# Substitutions in a minibinder against a bacterial truncated hemoglobin

The binder covered a surface of loops and short helical stretches on the group 1 truncated hemoglobin of an Oxalobacteraceae bacterium. This site combined exposed backbone, a few nonpolar side chains and several charged ones.

Target sequence: MRCFKQTTLRRWGRMLAAVALLAGCAATQSPATLYERLGGLPAITALVDKSVDRHVADPRTHHTFDGINLKALKASIVSQVCNASGGPCKYEGATMIEAHRELAITPLQFDVVIGHIRASLDELHVGAREQQELLQIILPMKPDIVGH

Starting binder, 93 residues: QSMSEMRRELQRKYREELREKMDDYIRDNSGGDEELIRKARELKIKMLINFDAGSQLMIQQMPEDADLEELERRLEKMMRKMERQFKREFRKM

Predicted complex (target, then binder):
């Protein structure tokens, strides 16, 4: 009788405390990051994959990608987007200025890149808010990318 | 100075060395041929893109406490491999 009574009370007490803790955690949870709202690495990988493939297929830009290691390029861009959107990935590579120095990126080339990103976001049914937030990260980079 | 900054500085060092080696090779082997120079500069740009993408991933895949000497050795190896590739592709032009 003593073991049953004591064991039963402790089990029920722990169950009530666990429920209270779970409810408290849910109530204080921060808003989802852009990374989470995009759908994490699978969604970012699909976005980068489609955007890069659009550039490769585009007559205006396809020649630029001859001899490029597309697997490495895509993986690098995925990590960069993951980091910039608040994900867990680390980006310790060159700055946008350093990475684009001597490439002589034109305003037209930058606009083509943005157009393919927008088209890829639409095809993947990314919400308008998430599209705008991602573009607000990328568009301010234009002065650091173009003409260097 | 953080480990992240030191790794970035190493990447920048070998990127610049690769760029200089390619520029020197173009100068020394083009004979002033403007078309060859233009094509070689386009190839140089592609080599720098590949170096940036490959070295960035190399850095990301290393442990945070990774030995900087090991990173430098890998970056130098990558730079030398790409210099050889540049020279091979140049000679096909």
């Amino acid at each position: 009788m003593r073991c049953f009574k004591q064991t039963t009370l402790r089990r029920w007490g722990r169950m009530l405390a666990a429920v209270a803790l779970l409810a408290g955690c849910a109530a204080t949870q921060s808003p989802a990051t852009l990374y989470e709202r995009l759908g994490g690495l699978p969604a970012i990988t699909a976005l980068v994959d489609k955007s890069v493939d659009r550039h490769v297929a585009d007559p205006r830009t396809h020649h630029t990608f001859d001899g490029i290691n597309l697997k490495a390029l895509k993986a690098s861009i995925v990590s960069q987007v993951c980091n910039a959107s608040g994900g867990p990935c680390k980006y310790e590579g060159a700055t946008m200025i350093e990475a684009h120095r001597e490439l002589a990126i034109t305003p037209l080339q930058f606009d083509v890149v943005i157009g393919h990103i927008r088209a890829s976001l639409d095809e993947l049914h990314v919400g308008a808010r998430e599209q705008q937030e991602l573009l607000q990260i990328i568009l301010p980079m234009k002065p650091d990318i173009v003409g260097h | 100075q953080s480990m992240s900054e030191m790794r970035r500085e190493l990447q920048r060092k070998y990127r610049e060395e690769l760029r200089e080696k390619m520029d020197d090779y173009i100068r020394d082997n083009s004979g002033g041929d403007e078309e060859l120079i233009r094509k070689a500069r386009e190839l140089k740009i592609k080599m720098l893109i590949n170096f940036d993408a490959g070295s960035q991933l190399m850095i990301q895949q290393m442990p945070e406490d990774a030995d900087l000497e090991e990173l430098e050795r890998r970056l130098e190896k990558m730079m030398r491999k790409m210099e050889r590739q540049f020279k091979r592709e140049f000679r096909k032009m």

The binder's first helix lay near target Glu92, Glu98 and Glu102. Its second helix ran past target Leu103, the segment from His63 to Asn69, and the helix carrying Ala72, Ser76 and Ser79.

All structures and outcomes were computed rather than measured, with each effect judged by comparing how the predicted interfaces scored. Each mutant was made from, and compared with, the best design up to that point, called the baseline. Substitutions always refer to the binder.

## 1. K44R/N50D/Q60I

K44R/N50D/Q60I scored far below the starting design and could not be placed reliably on the target. Binder Asn50 had hydrogen-bonded to the backbone of target Gly67 and Asn69, binder Lys44 had formed a salt bridge with target Glu102, and binder Gln60 had bonded to target Ser79. Aspartate lacks asparagine's hydrogen-bond donor, which may have mattered, but the three effects could not be separated.

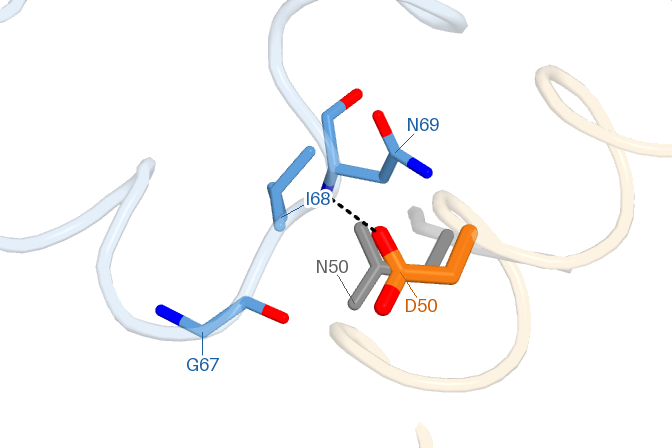
N50D beside target Gly67, Ile68 and Asn69, with the old side chain in gray, the new one in orange and target residues in blue. In every panel, a dashed line is a polar contact in that particular model; the description keeps to bonds found in a majority of the models.

## 2. R19M/N50Q

R19M/N50Q also fell far below the baseline, with no dependable binding position. Binder Arg19 had only grazed target Glu102, making the loss of binder Asn50 the likelier cause. Glutamine keeps the amide, but its extra carbon may carry that group past its backbone partners.

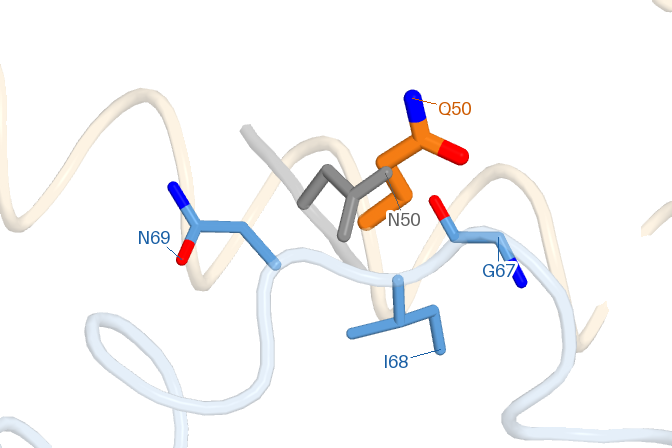
N50Q with target Gly67, Ile68 and Asn69.

## 3. R7K/R19M/E42R

The R7K/R19M/E42R mutant scored below the baseline. Binder Arg7 had formed a salt bridge with target Glu92, which the shorter lysine did not keep. Binder Met19 brushed target Arg101, and position 42 made no lasting contact in either form. Since R19M was compatible with a defined complex here, suspicion in mutant 2 fell further on N50Q.

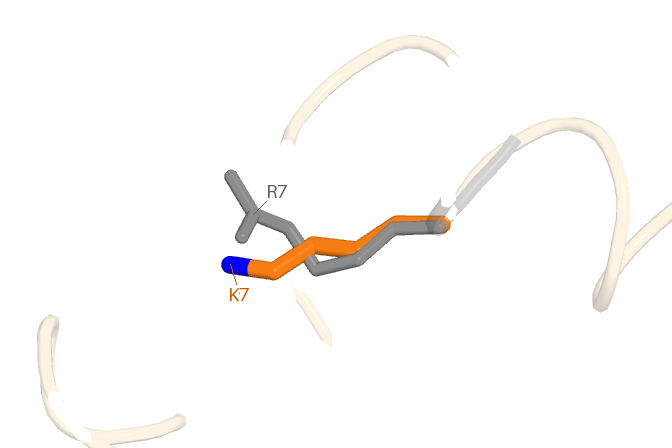
R7K, with the old binder laid onto the new pose and no target residue near enough to draw.

## 4. R12S/N50I/E64Q

With R12S/N50I/E64Q, the design scored far below the baseline and its placement became uncertain. The substitutions removed the charges that had paired binder Arg12 with target Glu98 and binder Glu64 with target Lys90. An isoleucine side chain at position 50 also offered no hydrogen bonds to the target loop.

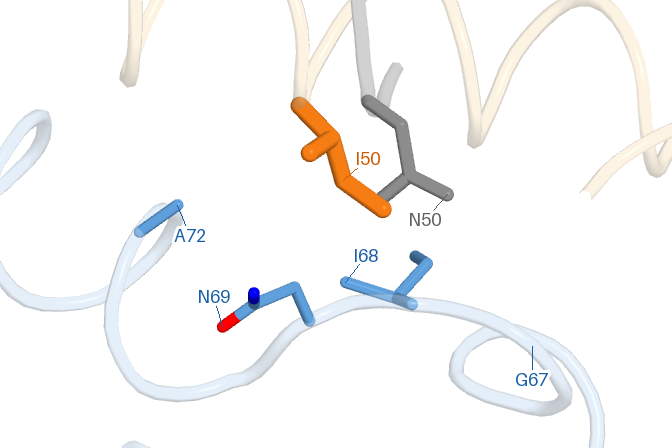
N50I with target Gly67, Ile68, Asn69 and Ala72.

## 5. R8K/A53S/G54L

R8K/A53S/G54L scored above the starting design and became the baseline. Binder Leu54 rested against target Ala72, where glycine had made no stable contact, and binder Ser53 kept alanine's contact with the same residue. Position 8 traded a hydrogen bond to the backbone of target Gly93 for contact with Glu92. The added nonpolar surface was a plausible source of the gain, though it was not tested alone.

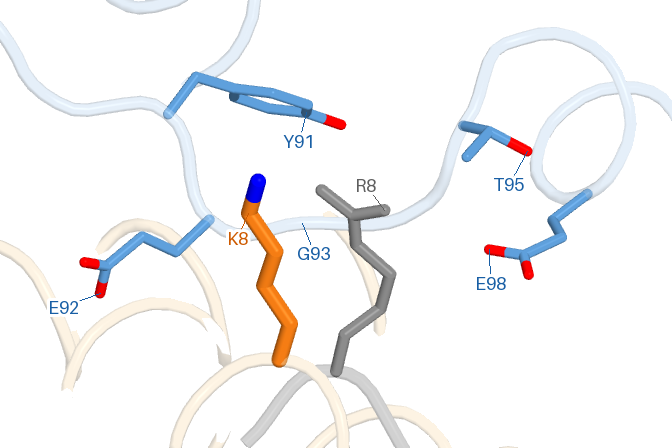
R8K with target Tyr91, Glu92, Gly93, Thr95 and Glu98.

## 6. K46R/N50V/Q56S

K46R/N50V/Q56S landed far below the new baseline, without a reliable complex. All three original side chains had hydrogen-bonded to target backbone: binder Lys46 at target His63 and Asp66, binder Asn50 at Gly67 and Asn69, and binder Gln56 at Lys90, Glu92 and Gly93. Such bonds depend on reach and direction, so even a polar replacement may fail to reproduce them.

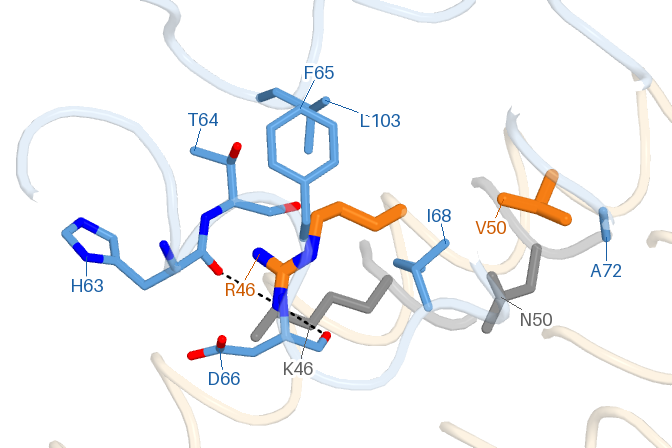
K46R/N50V with target residues including His63, Asp66, Ile68 and Ala72.

## 7. R15G/I45R/L54K

The score for R15G/I45R/L54K was far below the baseline. Glycine removed binder Arg15's hydrogen bond to the backbone of target Glu98, and binder Lys54 only skimmed target Asn69 and Ala72. Binder Arg45 kept isoleucine's contacts with target Glu102 and Leu103 and added a backbone hydrogen bond. Any benefit may have been outweighed by placing glycine in a helix and charges beside nonpolar residues.

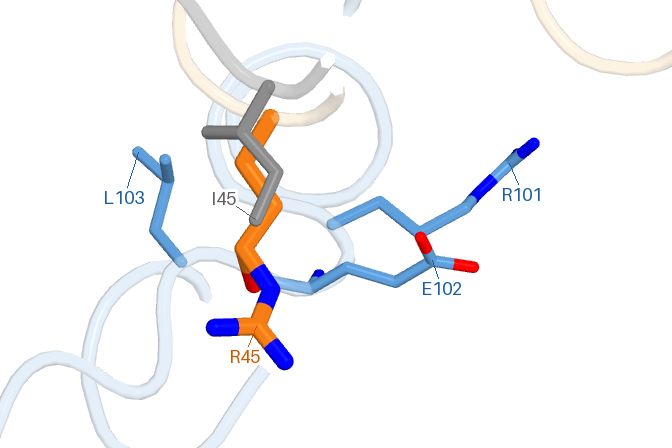
I45R with target Arg101, Glu102 and Leu103.

## 8. K44H/Q56M

K44H/Q56M came in below the baseline. Histidine, shorter than lysine and mostly neutral, lost the salt bridge to target Glu102. Binder Met56 lay against target Ser76, Ser79 and Tyr91 but made none of glutamine's backbone hydrogen bonds. Either polar loss could have explained the drop.

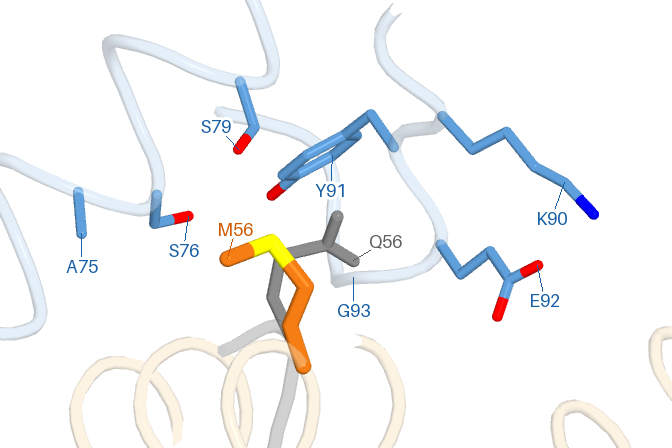
Q56M with target Ser76, Ser79, Tyr91 and their neighbors.

## 9. R19Y/I59M/E64D

R19Y/I59M/E64D scored above the baseline and was carried forward. Binder Tyr19 lay against target Arg101 and Glu102 and hydrogen-bonded to both, whereas arginine had hardly reached Glu102. Binder Glu16 gained a salt bridge with target Arg101, perhaps helped by the removal of a nearby positive charge. Binder Met59 met target Glu92 more fully than isoleucine had, and binder Asp64 preserved the bridge to target Lys90.

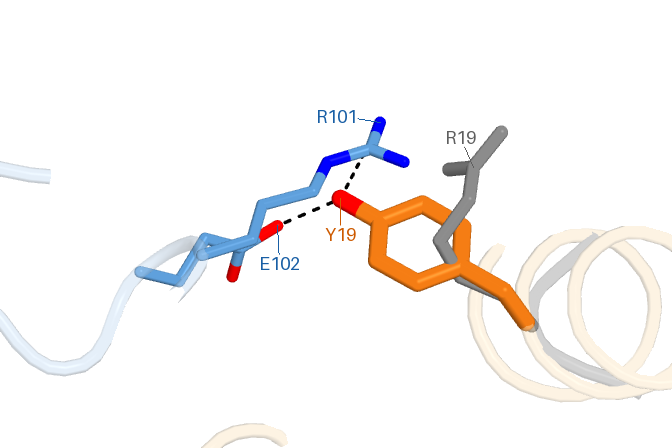
R19Y with target Arg101 and Glu102.

## 10. L48V/D52S/Q60S

L48V/D52S/Q60S rose above the baseline and replaced it. The local contacts did not explain why: position 48 stayed off the target, position 52 remained marginal near target Ala94, and binder Ser60 lost glutamine's hydrogen bonds to target Ser79 and Lys90. Elsewhere, binder Arg15 exchanged its backbone bond for a salt bridge with target Glu98, and binder Ile49 regained contact with target Leu103, suggesting a small shift in seating.

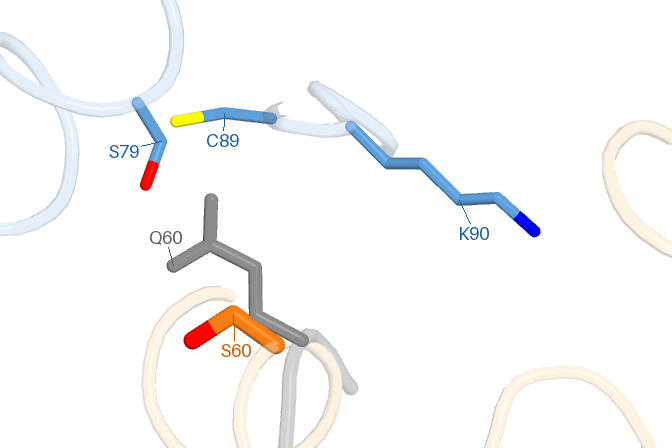
Q60S with target Ser79, Cys89 and Lys90.

## 11. R12P/E16K/I49V

R12P/E16K/I49V scored far below the baseline. Binder Pro12 lost arginine's contact with target Glu98 and probably strained the first helix. The charge reversal at position 16 removed the salt bridge to target Arg101. Binder Val49, one carbon smaller than isoleucine, still reached target Ile68 but no longer Leu103.

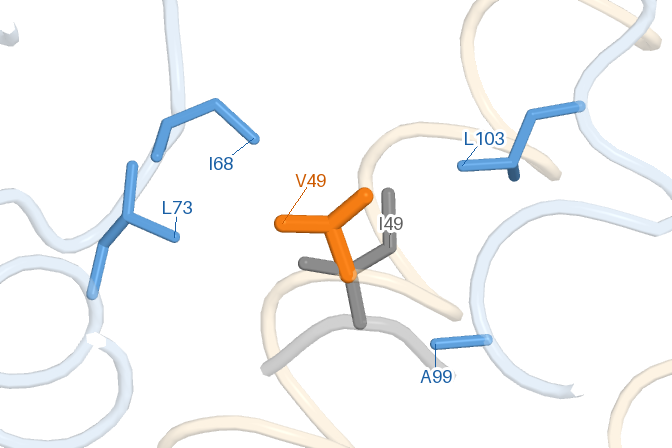
I49V with target Ile68, Leu73, Ala99 and Leu103.

## 12. K46A/S52V

K46A/S52V dropped far below the baseline. Binder Lys46 had bonded to the backbone of target His63, Thr64 and Asp66 while lying along Ile68, but alanine only touched target Gly67. Binder Val52 gained contact with target Met96, while binder Lys44 lost its salt bridge. Losing the lysine amine among the backbone carbonyls seemed the likeliest cost.

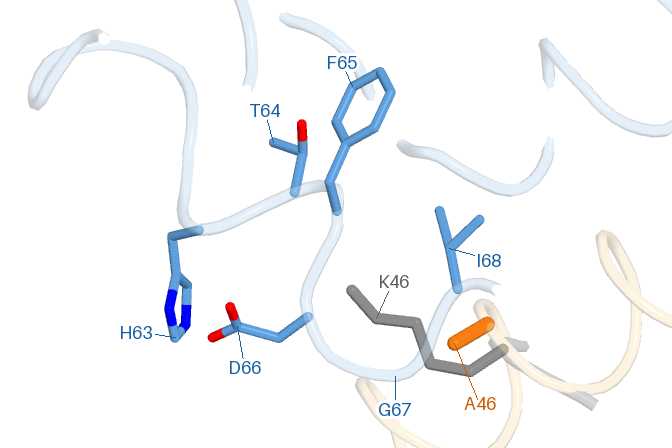
K46A with the target segment from His63 to Ile68.

## 13. E16K/Y19H/M59I

The E16K/Y19H/M59I mutant scored far below the baseline. Binder Lys16 again gave up the bridge to target Arg101, and binder His19 held target Glu102 but not Arg101. Isoleucine at position 59 made only faint contact with target Glu92. Both E16K mutants thus did poorly, consistent with target Arg101 favoring an acidic partner.

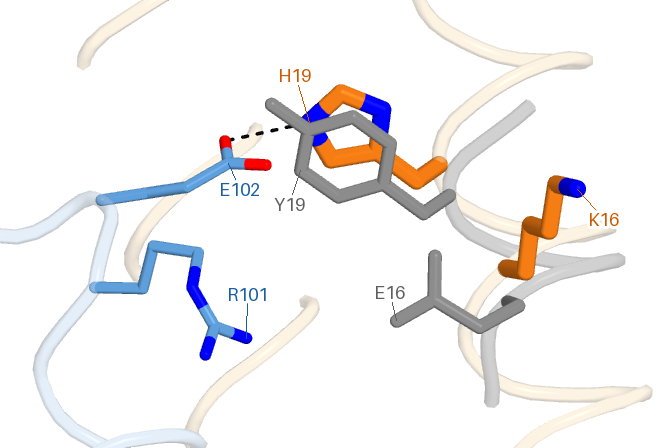
E16K/Y19H with target Arg101 and Glu102.

## 14. Y14Q/M78L

Y14Q/M78L scored above the baseline, and both substitutions were kept. Neither position had a stable target contact before or after. Binder Tyr19 even lost its interactions with target Glu102, and binder Gln56 lay less closely against target Glu92. The contacts did not explain the gain, though an effect on the binder's own fold was possible.

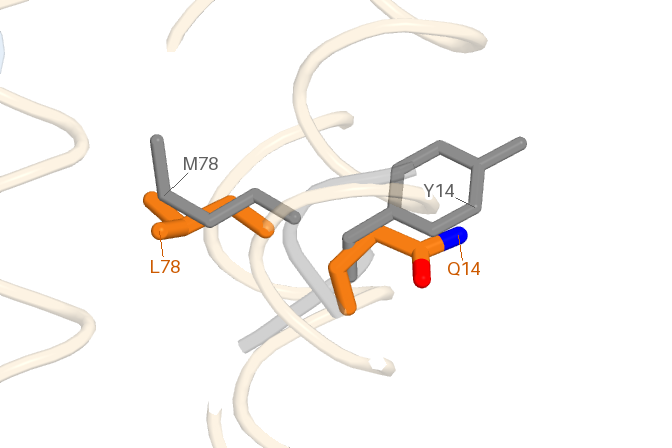
Y14Q/M78L, with no target residue near enough to draw.

## 15. R15W/Q56Y

R15W/Q56Y put the score far below the baseline. Binder Trp15 kept contact with target Ala94 but could not replace arginine's salt bridge to Glu98. Binder Tyr56 hydrogen-bonded to target Ser79 instead of the backbone of Lys90, Glu92 and Gly93. Binder Gln11, Glu16 and Tyr19 also lost contacts, suggesting that the bulky rings displaced the first helix.

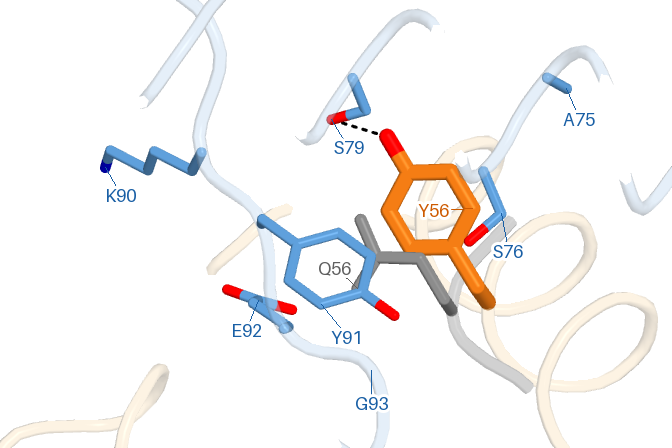
Q56Y with target residues including Ser76, Ser79 and Lys90 through Gly93.

## 16. S53G/L57R/D64L

S53G/L57R/D64L scored far below the baseline. Binder Gly53 retained only light contact with target Ala72 and Ser76, and binder Leu64 touched target Lys90 without pairing with its charge. Binder Arg57, replacing a leucine that had brushed target Ala75, brought a positive charge close to target Lys71. Any of these could have contributed.

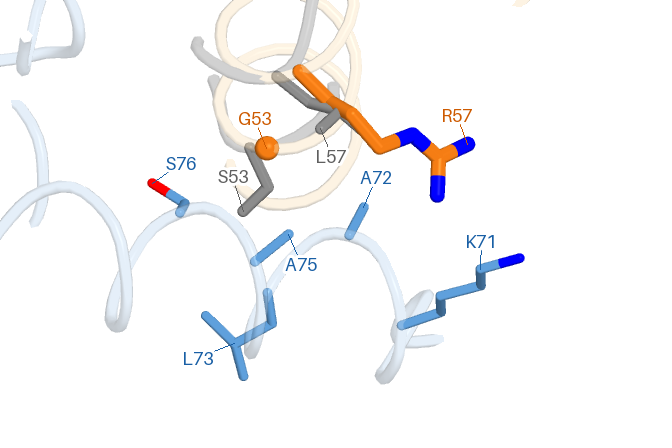
S53G/L57R with target Lys71, Ala72, Leu73, Ala75 and Ser76.

## 17. Q11N/R12H/Y19W

Q11N/R12H/Y19W scored about level with the baseline and was not adopted. Binder Trp19 covered target Glu102 as well as Arg101, and binder His12 hydrogen-bonded to target Glu98, which arginine had only grazed. The shorter binder Asn11 lost glutamine's bond to the backbone of target Glu92 and its contact with Gly93. Gains and losses may have cancelled.

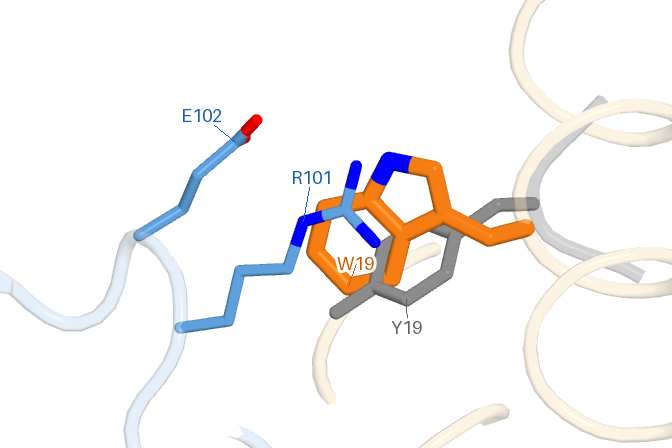
Y19W with target Arg101 and Glu102.

## 18. K44T/K46W/N50F

K44T/K46W/N50F fell far below the baseline, and its position on the target was unresolved. Threonine removed the charge facing target Glu102, while large rings replaced both side chains that had bonded to the target backbone between His63 and Asn69. That stretch probably required precisely placed polar groups more than added bulk.

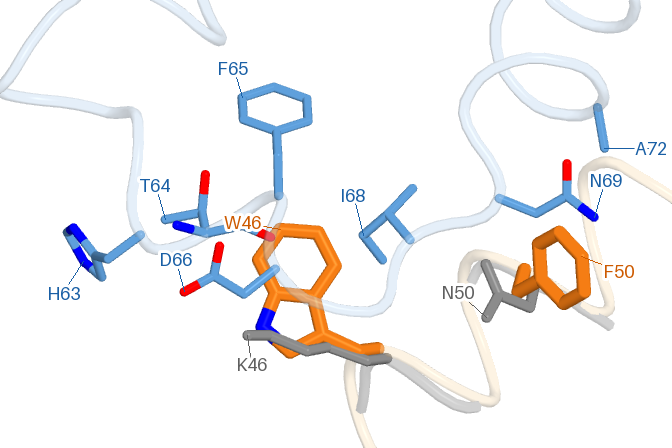
K46W/N50F laid onto the earlier design's pose, with target residues including His63, Asp66, Ile68 and Asn69.

## The resulting design and what the predictions favored

Mutant 14 was the best design and scored far above the start. It combined the substitutions of mutants 5, 9, 10 and 14: R8K/Y14Q/R19Y/L48V/D52S/A53S/G54L/I59M/Q60S/E64D/M78L.

Final sequence: QSMSEMRKELQRKQREELYEKMDDYIRDNSGGDEELIRKARELKIKMVINFSSLSQLMMSQMPDDADLEELERRLEKLMRKMERQFKREFRKM

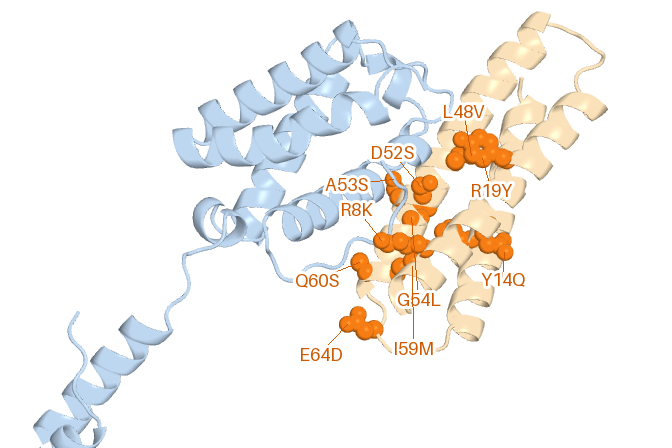
The whole final complex, with the target in pale blue, the binder in pale orange and side chains that differ from the start as orange spheres.

Because every mutant combined substitutions, the preferences at single positions were inferences. The predictions most consistently favored binder side chains that hydrogen-bonded to exposed target backbone: Lys46, Asn50 and Gln56. Every mutant that altered one scored below its baseline, and none lacking Asn50 could be placed reliably.

Around these anchors, the predictions favored nonpolar binder residues, with Ile45 and Ile49 over the patch formed by target Ile68 and Leu103, and Leu54 on target Ala72. They also favored complementary charges, pairing binder Arg7, Arg15, Glu16, Lys44 and Asp64 with target Glu92, Glu98, Arg101, Glu102 and Lys90, respectively. A large aromatic ring at binder position 19 appeared to suit target Arg101, as methionine at 59 suited target Glu92.

The changes to avoid, for predicted binding, were resizing the backbone-bonding side chains, removing or reversing paired charges, adding positive charge beside the nonpolar contacts or target Lys71, and putting glycine or proline into the interface helices.